The target is the bacteriophage HK97-gp10 tail component from Acidovorax.

Target sequence: MSEQSLYDASIAALEQCISDLYDQAHEVSDSYMSFVDGVEGSAKGWQSRSTLQLSCTRKGNHLDLKWTGVRWFGKQSARTSIRVHIAKNATTLGYTEDKLKVFAKEWEIAEVMKAEQKLQVIRRQARHIVKAIISVRNAIKVAKANPGDSTLADDETDSE

Starting minibinder sequence: NNSYGPYIPVRLDLKELKGLTPLKLLEKIEVIFETEDEEDIKLFSLIKGMEIDDDKRELIIYPKPPLSDDQQKRMEDLFMKYLQ

In silico complex, binder last:
């Protein structure tokens, strides 16, 4: 057995919490997209493109759950798109209705806000879990530091 | 933070364009891309995608290949001419 560390086991458990939150975010996204597809799919097919898109991605333990405005343009044979960034509030980790409704259709606004309410909670949970992972990693770094070495600084970011 | 690869994007400052909402900006961009000017079309063929960040008041243009200094300048001048 290699050295067993409760700190490593704790980090692994916390990383599993991130994975569970990511699964929950995808459930929210799938529910929203199914609603949108149900309303639009019967009317027109691919030609009526959504102008508000939800994406759920991750890089390591960072969850990126974001709304983006999208506009399609260009000639029939070579269409392209522009993405319009919608700012999330850095403190609440949420999107406001005023910013989302610039792109949301009237018939979807309630479902957009329902999804966003759930996603905001997920973002806030993930932030706390990432902070916990960083704290445990800092505890490990302190244990490995030379006694009396005050030049080592705690890491305030999730590395990898 | 560049989702289109490692190339440095062209960032256009929109702060002096008061009243140009994201929707109006999109309308102007649509018109720009309807051009029949062959030199403009060549320039646009270098664009992989674009992004509007209205909180920062920026239009961000992501190139397919790295742009020369001349190509970057021409792209900036062209877009700002049409957006004003």
């Amino acid at each position: 057995m290699s050295e067993q560390s409760l700190y490593d086991a704790s980090i692994a458990a916390l990383e599993q919490c991130i994975s569970d939150l990511y699964d929950q975010a995808h459930e929210v996204s799938d529910s929203y997209m199914s609603f949108v597809d149900g309303v639009e799919g019967s009317a027109k097919g691919w030609q009526s493109r959504s102008t508000l898109q939800l994406s759920c991605t991750r890089k390591g333990n960072h969850l990126d759950l974001k709304w983006t405005g999208v506009r399609w343009f260009g000639k029939q044979s070579a269409r392209t798109s522009i993405r319009v960034h919608i700012a999330k509030n850095a403190t609440t980790l949420g999107y406001t209705e005023d910013k989302l409704k610039v792109f949301a259709k009237e018939w979807e606004i309630a479902e957009v806000m329902k999804a966003e309410q759930k996603l905001q909670v997920i973002r806030r949970q993930a932030r706390h879990i990432v902070k916990a992972i960083i704290s445990v990693r800092n505890a490990i770094k302190v244990a490995k530091a030379n006694p009396g070495d005050s030049t080592l600084a705690d890491d305030e970011t999730d590395s990898e | 933070n560049n989702s289109y690869g490692p190339y440095i994007p062209v960032r256009l400052d929109l702060k002096e364009l008061k009243g140009l909402t994201p929707l109006k900006l999109l309308e102007k961009i649509e018109v720009i891309f309807e051009t029949e000017d062959e030199e403009d079309i060549k320039l646009f063929s270098l664009i992989k995608g674009m992004e509007i960040d209205d909180d920062k008041r920026e239009l961000i243009i992501y190139p397919k290949p790295p742009l020369s200094d001349d190509q970057q300048k021409r792209m900036e001048d062209l877009f700002m001419k049409y957006l004003q």

All structures and outcomes here come from computed predictions, not laboratory measurements.

## Round 1: D55Y

Q: Asp55, in a binder loop, forms a salt bridge with the target's Lys99. Is predicted binding enhanced by D55Y?

A: No, it is essentially unaltered. Tyr55 makes no lasting contact, while the binder's Met50 gains a backbone hydrogen bond to target Ser81. The salt bridge may be dispensable, or the new bond may offset its loss. The starting sequence remains the working design.

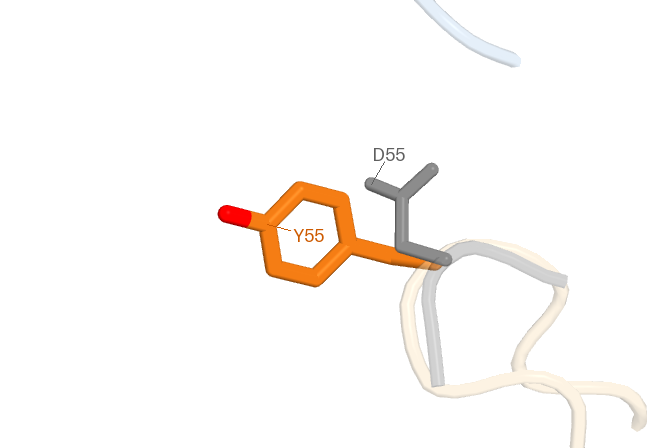
D55Y, with the old side chain in gray and the new in orange; target residues are blue in close-ups, but none is near enough to appear here. The close-ups each come from a single predicted structure, whose polar contacts are dashed; the text goes by what most predictions agree on, which may be fewer bonds.

## Round 2: L26D and I52Y

Q: Leu26, in the binder's first helix, rests against target Arg71, Ile82 and Val84. Ile52, in its second strand, touches target Ile82 and Val84 and pairs with the backbone of Arg83 and His85. Consider L26D with I52Y. Do they raise, lower or preserve predicted binding?

A: They lower it, and neither is kept. The variant has no reliable modelled pose. Putting a charge beside nonpolar side chains is a plausible cost, but the two mutations cannot be judged separately.

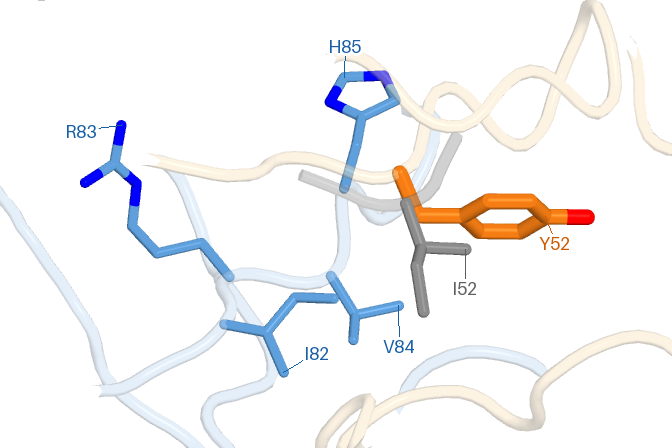
I52Y, overlaid on the earlier pose beside target Ile82, Arg83, Val84 and His85.

## Round 3: K48E

Q: Lys48, in the binder's second strand, only grazes target Thr80. If K48E were made, would predicted binding suffer?

A: Yes, it would, so Lys48 stays. The variant cannot be placed on the target with confidence. The charge reversal may be unfavorable near a target surface rich in arginine and lysine, though the faint original contact does not explain the result.

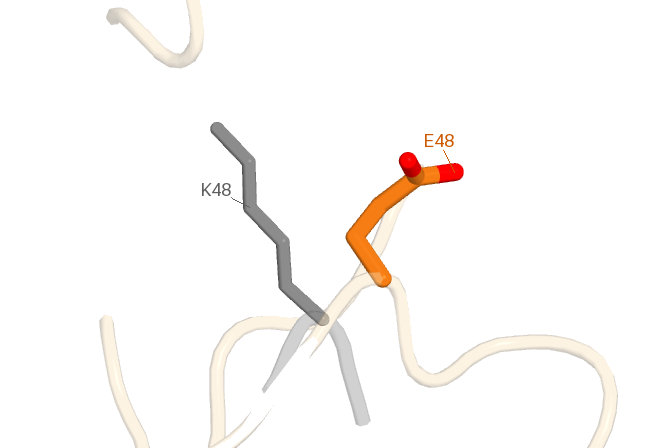
K48E, with no target residue close enough to be drawn.

## Round 4: E51R

Q: Glu51, also in the binder's second strand, brushes target Ile82, Arg83 and His85. What is the predicted effect of E51R on binding?

A: Negative. No dependable pose emerges, and Glu51 is retained. One possible reason is repulsion between the new arginine and the target's Arg83.

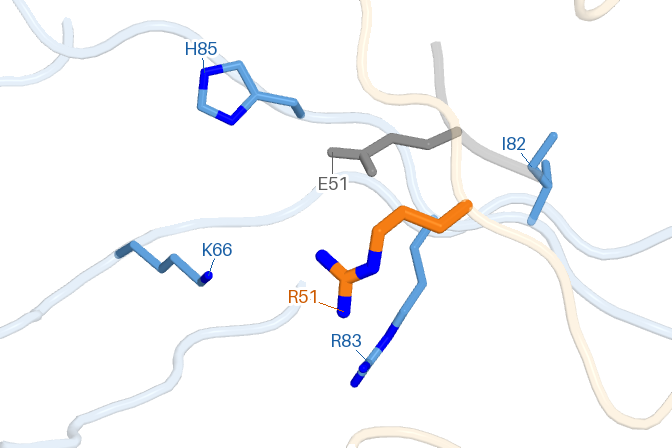
E51R near target Lys66, Ile82, Arg83 and His85.

## Round 5: M50Q

Q: Met50, in the binder's second strand, lies against target Phe73 and Ile82 and shares a backbone hydrogen bond with Arg83. A colleague expects M50Q to bind more poorly than the working design. Do the predictions agree?

A: No, predicted binding is comparable. Gln50 loses target Phe73, keeps Ile82, and pairs with the backbone of both Ser81 and Arg83. Backbone bonds need no particular side chain, which probably helps this position tolerate change. The working design keeps Met50.

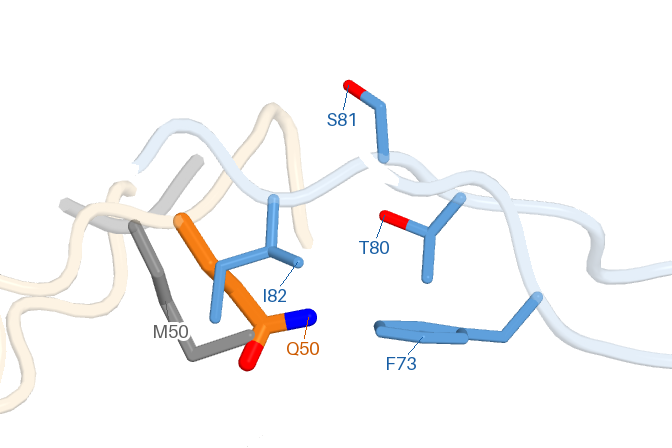
M50Q beside target Phe73, Thr80, Ser81 and Ile82.

## Round 6: L26Y and D53E

Q: The binder's Leu26 touches target Arg71, Ile82 and Val84, and its second-strand Asp53 leans on target His85. Is predicted binding enhanced by L26Y with D53E?

A: No, it is diminished, and both are dropped. The pose is too uncertain to assign new contacts. Tyrosine adds considerable bulk, whereas glutamate only lengthens an acidic side chain, but this pair alone cannot show which is responsible.

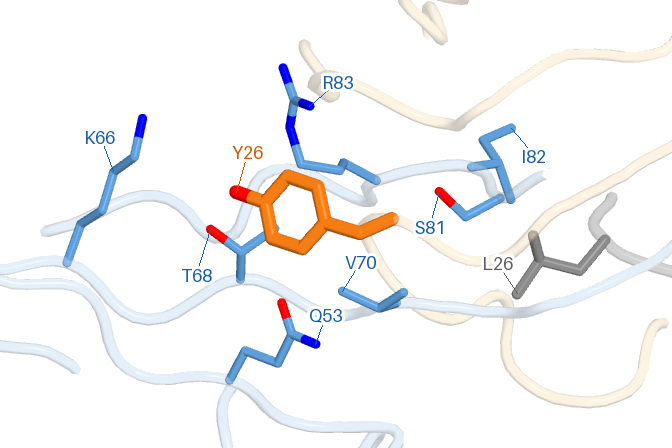
L26Y, overlaid on the earlier pose with target residues including Val70, Ser81, Ile82 and Arg83.

## Round 7: Y4Q

Q: Tyr4, in a loop near the binder's N-terminus, lies against target Arg83 and hydrogen bonds to it. Consider Y4Q. Does it raise, lower or preserve predicted binding?

A: It preserves it. Gln4 has no persistent partner on the target, which suggests that the tyrosine's contacts contribute little. The mutation is not carried forward.

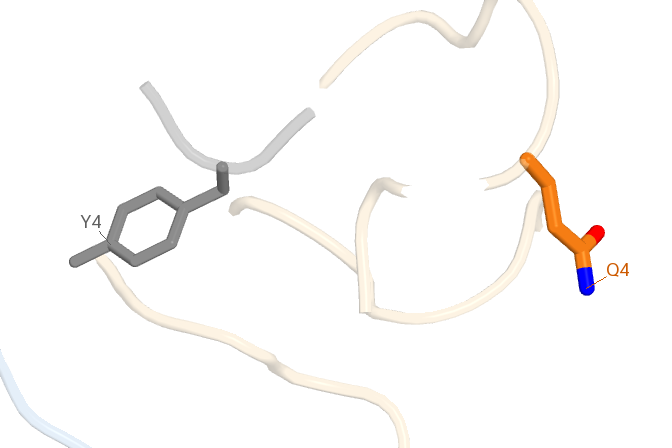
Y4Q, with the old binder overlaid on the new pose and no target residue near enough to show.

## Round 8: L26R and D55S

Q: The binder's Leu26 sits against target Arg71, Ile82 and Val84, while its Asp55 pairs with target Lys99. If L26R and D55S were made, would predicted binding suffer?

A: Yes, it would, and neither is kept. No trustworthy pose is found. Since losing the salt bridge is tolerated in round 1, suspicion falls on Arg26, which would bring a positive charge near target Arg71 and its nonpolar neighbors. Neither mutation is tested alone, however.

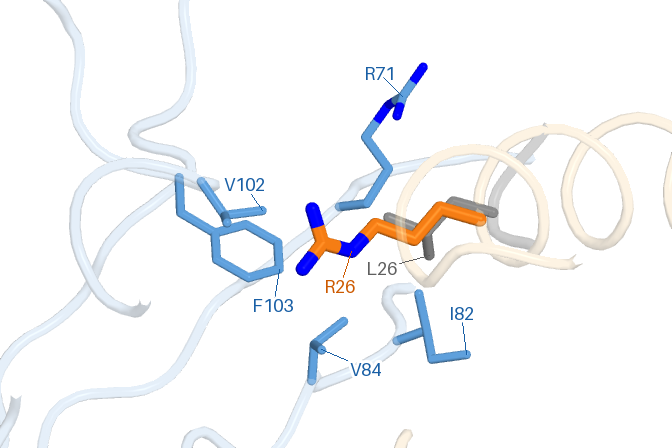
L26R, overlaid on the earlier pose among target Arg71, Ile82, Val84, Val102 and Phe103.

## Round 9: L26Y

Q: This time only the binder's Leu26 changes, at its contact with target Arg71, Ile82 and Val84. What is the predicted effect of L26Y on binding?

A: Negative. The pose is again uncertain, and Leu26 stays. Tyrosine is therefore harmful in the model even without D53E, perhaps because its broad ring and polar tip fit poorly where leucine sits.

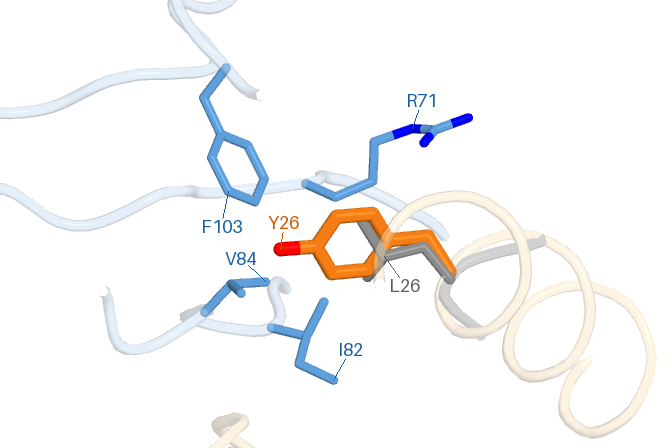
L26Y, overlaid on the earlier pose beside target Arg71, Ile82, Val84 and Phe103.

## Round 10: L26E

Q: L26E puts an acid where the binder's Leu26 meets target Arg71, Ile82 and Val84. Is it true, as a colleague thinks, that predicted binding is poorer than for the working design?

A: Yes, the prediction agrees, and the mutation is discarded. There is no reliable pose to show whether glutamate could pair with target Arg71. Every variant with Asp, Glu, Arg or Tyr here fares worse, suggesting that the site prefers a moderately sized, nonpolar side chain.

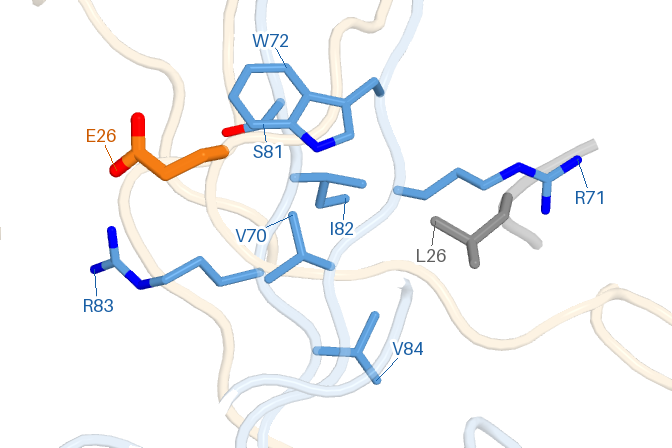
L26E, overlaid on the earlier pose with target residues including Arg71, Trp72, Ile82 and Val84.

## Round 11: E30S

Q: Glu30, in the binder's first helix, forms a salt bridge with target Arg71 and touches Phe73. Is predicted binding enhanced by E30S?

A: No, it is essentially unaltered, and Glu30 stays. This hints that the salt bridge is not essential, but the variant's placement is uncertain, so contacts cannot explain the outcome.

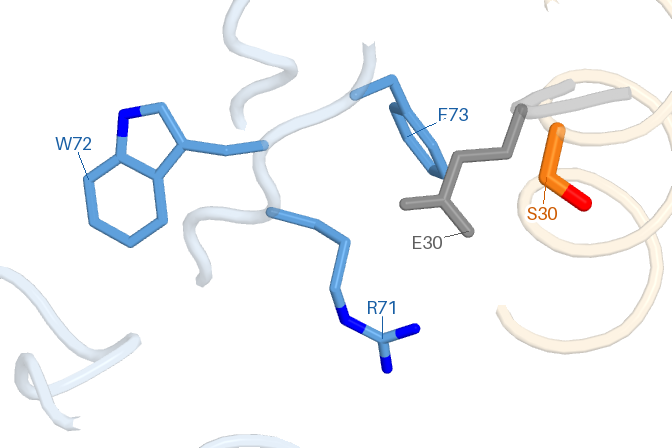
E30S beside target Arg71, Trp72 and Phe73.

## Round 12: I52F

Q: The binder's second-strand Ile52 contacts target Ile82 and Val84, with backbone hydrogen bonds to Arg83 and His85. Consider I52F. Does it raise, lower or preserve predicted binding?

A: It raises it greatly, and I52F enters the working design. Phe52 keeps the backbone bonds and the contact with target Val84, though not Ile82. Elsewhere, binder Met50 gains a backbone bond to target Ser81, binder Leu26 loses target Val84, and binder Glu30 loses its salt bridge.

The larger nonpolar ring may fill the space beside Val84 better and settle the paired strands. The contacts alone do not explain so large a gain, since the Ser81 bond also appears in rounds 1 and 5 without a net benefit.

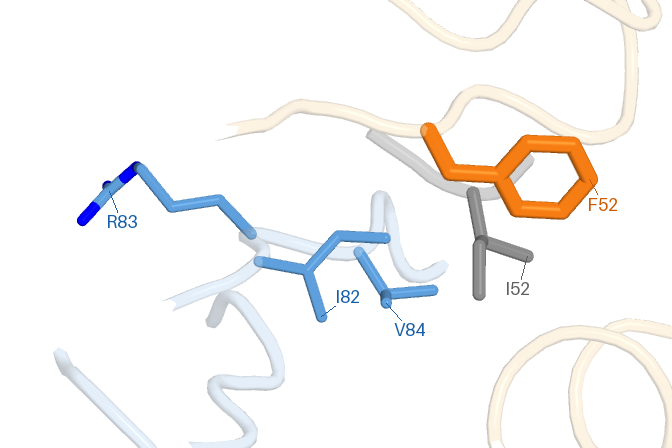
I52F beside target Ile82, Arg83 and Val84.

## Round 13: P22I

Q: Pro22, in the binder's first helix, has no regular contact with the target. If P22I were added to the working design, would predicted binding suffer?

A: No, it would actually improve by a large margin, and P22I is kept. Ile22 nestles against target Val84, Ile86, Lys99 and Phe103. Binder Leu26 gains target Phe73, and binder Asp54 gains a backbone bond to target His85 and a contact with Ile86, while binder Asp53 eases away from His85.

Isoleucine probably works by covering a largely nonpolar patch between the target's strand and helix, which proline leaves unused. Even lysine can contribute to such a patch through its hydrocarbon stem.

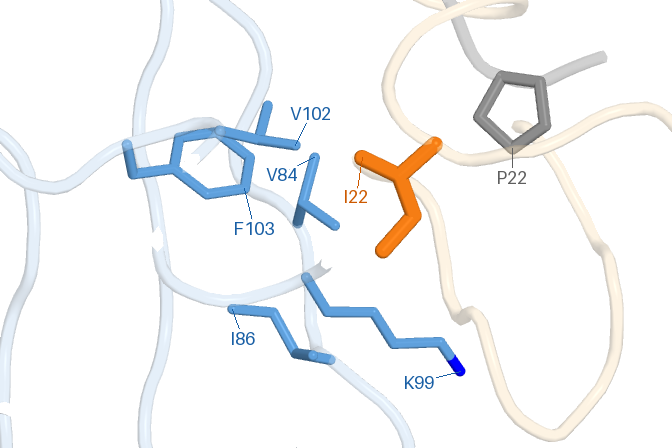
P22I among target Val84, Ile86, Lys99, Val102 and Phe103.

## Round 14: L59I

Q: Leu59, in the binder's third strand, makes only glancing contact with target Ile82. What is the predicted effect of L59I on binding?

A: Neutral. Ile59 has no consistent target contact. Binder Met50 picks up a contact with target Ser81, and binder Leu26 loses target Ile82. A conservative swap at the fringe of the interface seems to matter little, and Leu59 remains.

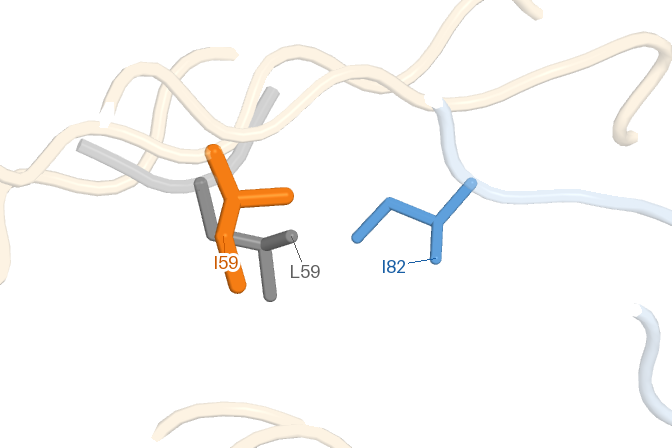
L59I near target Ile82.

## Round 15: F44Y

Q: Phe44, in the binder's second helix, makes no sustained contact with the target. A colleague suspects that F44Y weakens binding. Is that the prediction?

A: No, predicted binding is comparable. Tyr44 also stays out of steady contact, so its added hydroxyl apparently finds nothing useful on the target. Binder Leu26 loses target Phe73 without evident cost. The working design keeps Phe44.

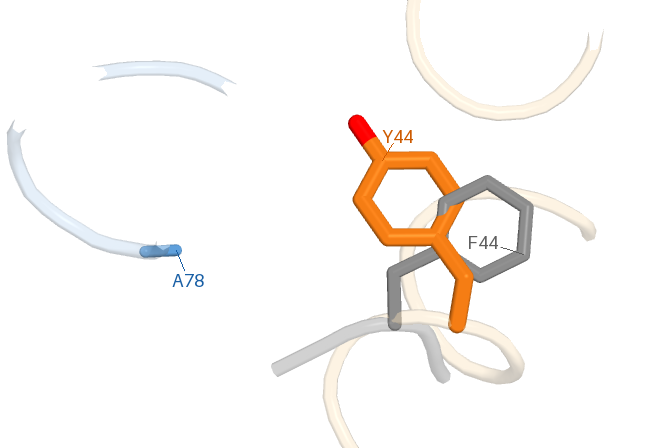
F44Y near target Ala78.

## Round 16: I22W

Q: The binder's first-helix Ile22 sits against target Val84, Ile86, Lys99 and Phe103. Is predicted binding enhanced by I22W?

A: No, it is sharply diminished, and Ile22 stays. Trp22 touches the same target residues plus Val102, and binder Tyr4 and Asp53 gain contacts with target Arg83 and His85, respectively. However, binder Asp54 loses its contact with target Ile86 and its hydrogen bond to the backbone of Ala87.

The bulky ring may prop the Asp54 loop away from the target. Touching more residues does not guarantee a better fit.

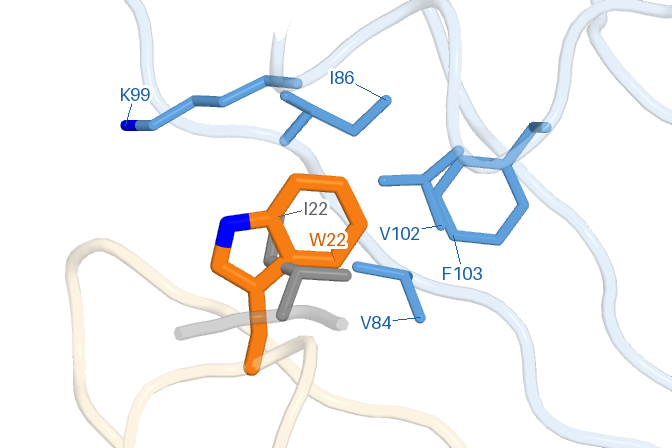
I22W among target Val84, Ile86, Lys99, Val102 and Phe103.

## Round 17: D53Y and P65E

Q: The binder's second-strand Asp53 now only skims target His85, and its loop residue Pro65 has no stable target contact. Consider D53Y with P65E. Do they raise, lower or preserve predicted binding?

A: They raise it, and both join the working design. Tyr53 lies against target His85, which also gains a hydrogen bond from binder Glu51, while Glu65 finds no steady partner. Binder Leu26 and Asp55 lose contacts with target Ile82 and Ala87, respectively.

An aromatic ring against histidine is a plausible source of the gain. Still, neither mutation is tested alone, and Glu65 could act through charge or loop shape.

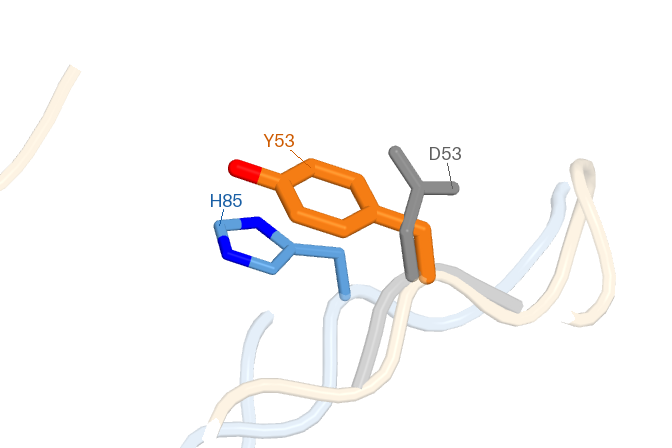
D53Y beside target His85.

## Round 18: Y4E and M50L

Q: The binder's loop residue Tyr4 now just brushes target Ser81 and Arg83. Its strand residue Met50 pairs with their backbone and touches target Phe73 and Ile82. If Y4E and M50L were made, would predicted binding suffer?

A: No, it would hold steady, and neither is adopted. Glu4 makes no lasting contact, while Leu50 keeps the backbone bonds and target Ile82 but loses Phe73. Binder Leu26 regains target Ile82, and binder Glu51 settles against target His85. As in rounds 5 and 7, both positions appear tolerant.

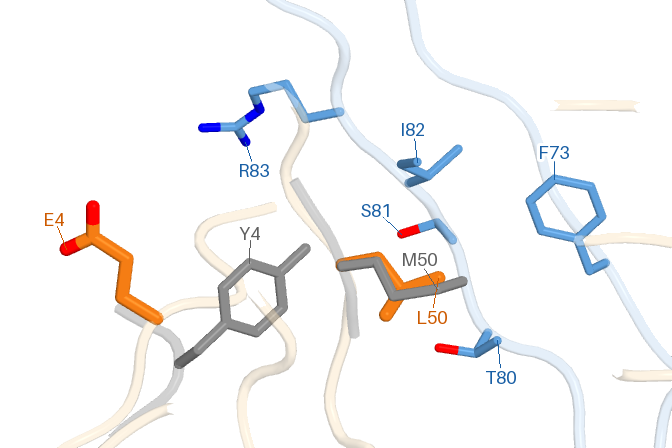
M50L and Y4E with target Phe73, Thr80, Ser81, Ile82 and Arg83.

## The final design

The best design overall comes from round 17. It carries P22I, I52F, D53Y and P65E, and is predicted to bind far better than the start, with a confidently modelled interface.

Final sequence: NNSYGPYIPVRLDLKELKGLTILKLLEKIEVIFETEDEEDIKLFSLIKGMEFYDDKRELIIYPKEPLSDDQQKRMEDLFMKYLQ

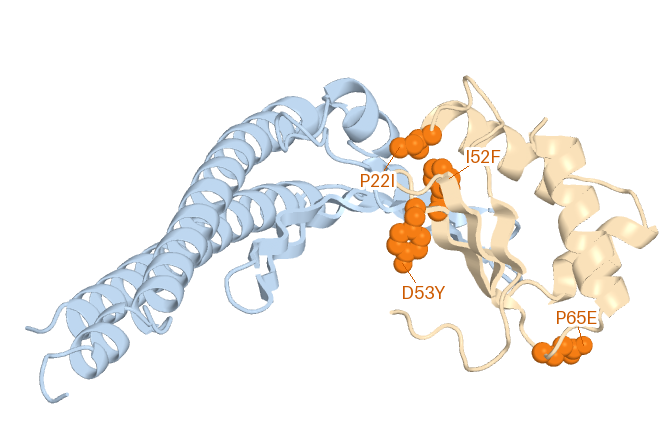
The whole final complex, with the target in pale blue, the binder in pale orange and side chains that differ from the start as orange spheres.

## What this target wants from a binder

The predictions favor a binder that pairs a strand with the target's strand and covers the adjoining nonpolar surface. Binder Met50, Phe52 and Asp54 supply backbone hydrogen bonds along target Ser81, Arg83 and His85. Asp54 also engages target Ile86 and Ala87 and forms a salt bridge with Lys99. From the binder's first helix, Ile29, Glu30 and Phe33 gather around target Phe73, and binder Leu23 meets target Val102.

The clearest modelled preferences are for nonpolar side chains of suitable size: isoleucine at binder position 22, against target Val84, Ile86, Lys99 and Phe103; phenylalanine at 52, against target Val84; and leucine at 26, which ends up against target Arg71 and Phe103. Tyrosine at 53, on target His85, is favored in combination with Glu65.

The predictions argue against tryptophan at binder position 22, charged residues or tyrosine at 26, and charge reversals at 48 or 51. The mutations at 4, 30, 44, 50 and 59, and D55Y alone, make little difference. Overall, they favor well-fitted nonpolar contacts and intact strand pairing over preserving the starting salt bridges.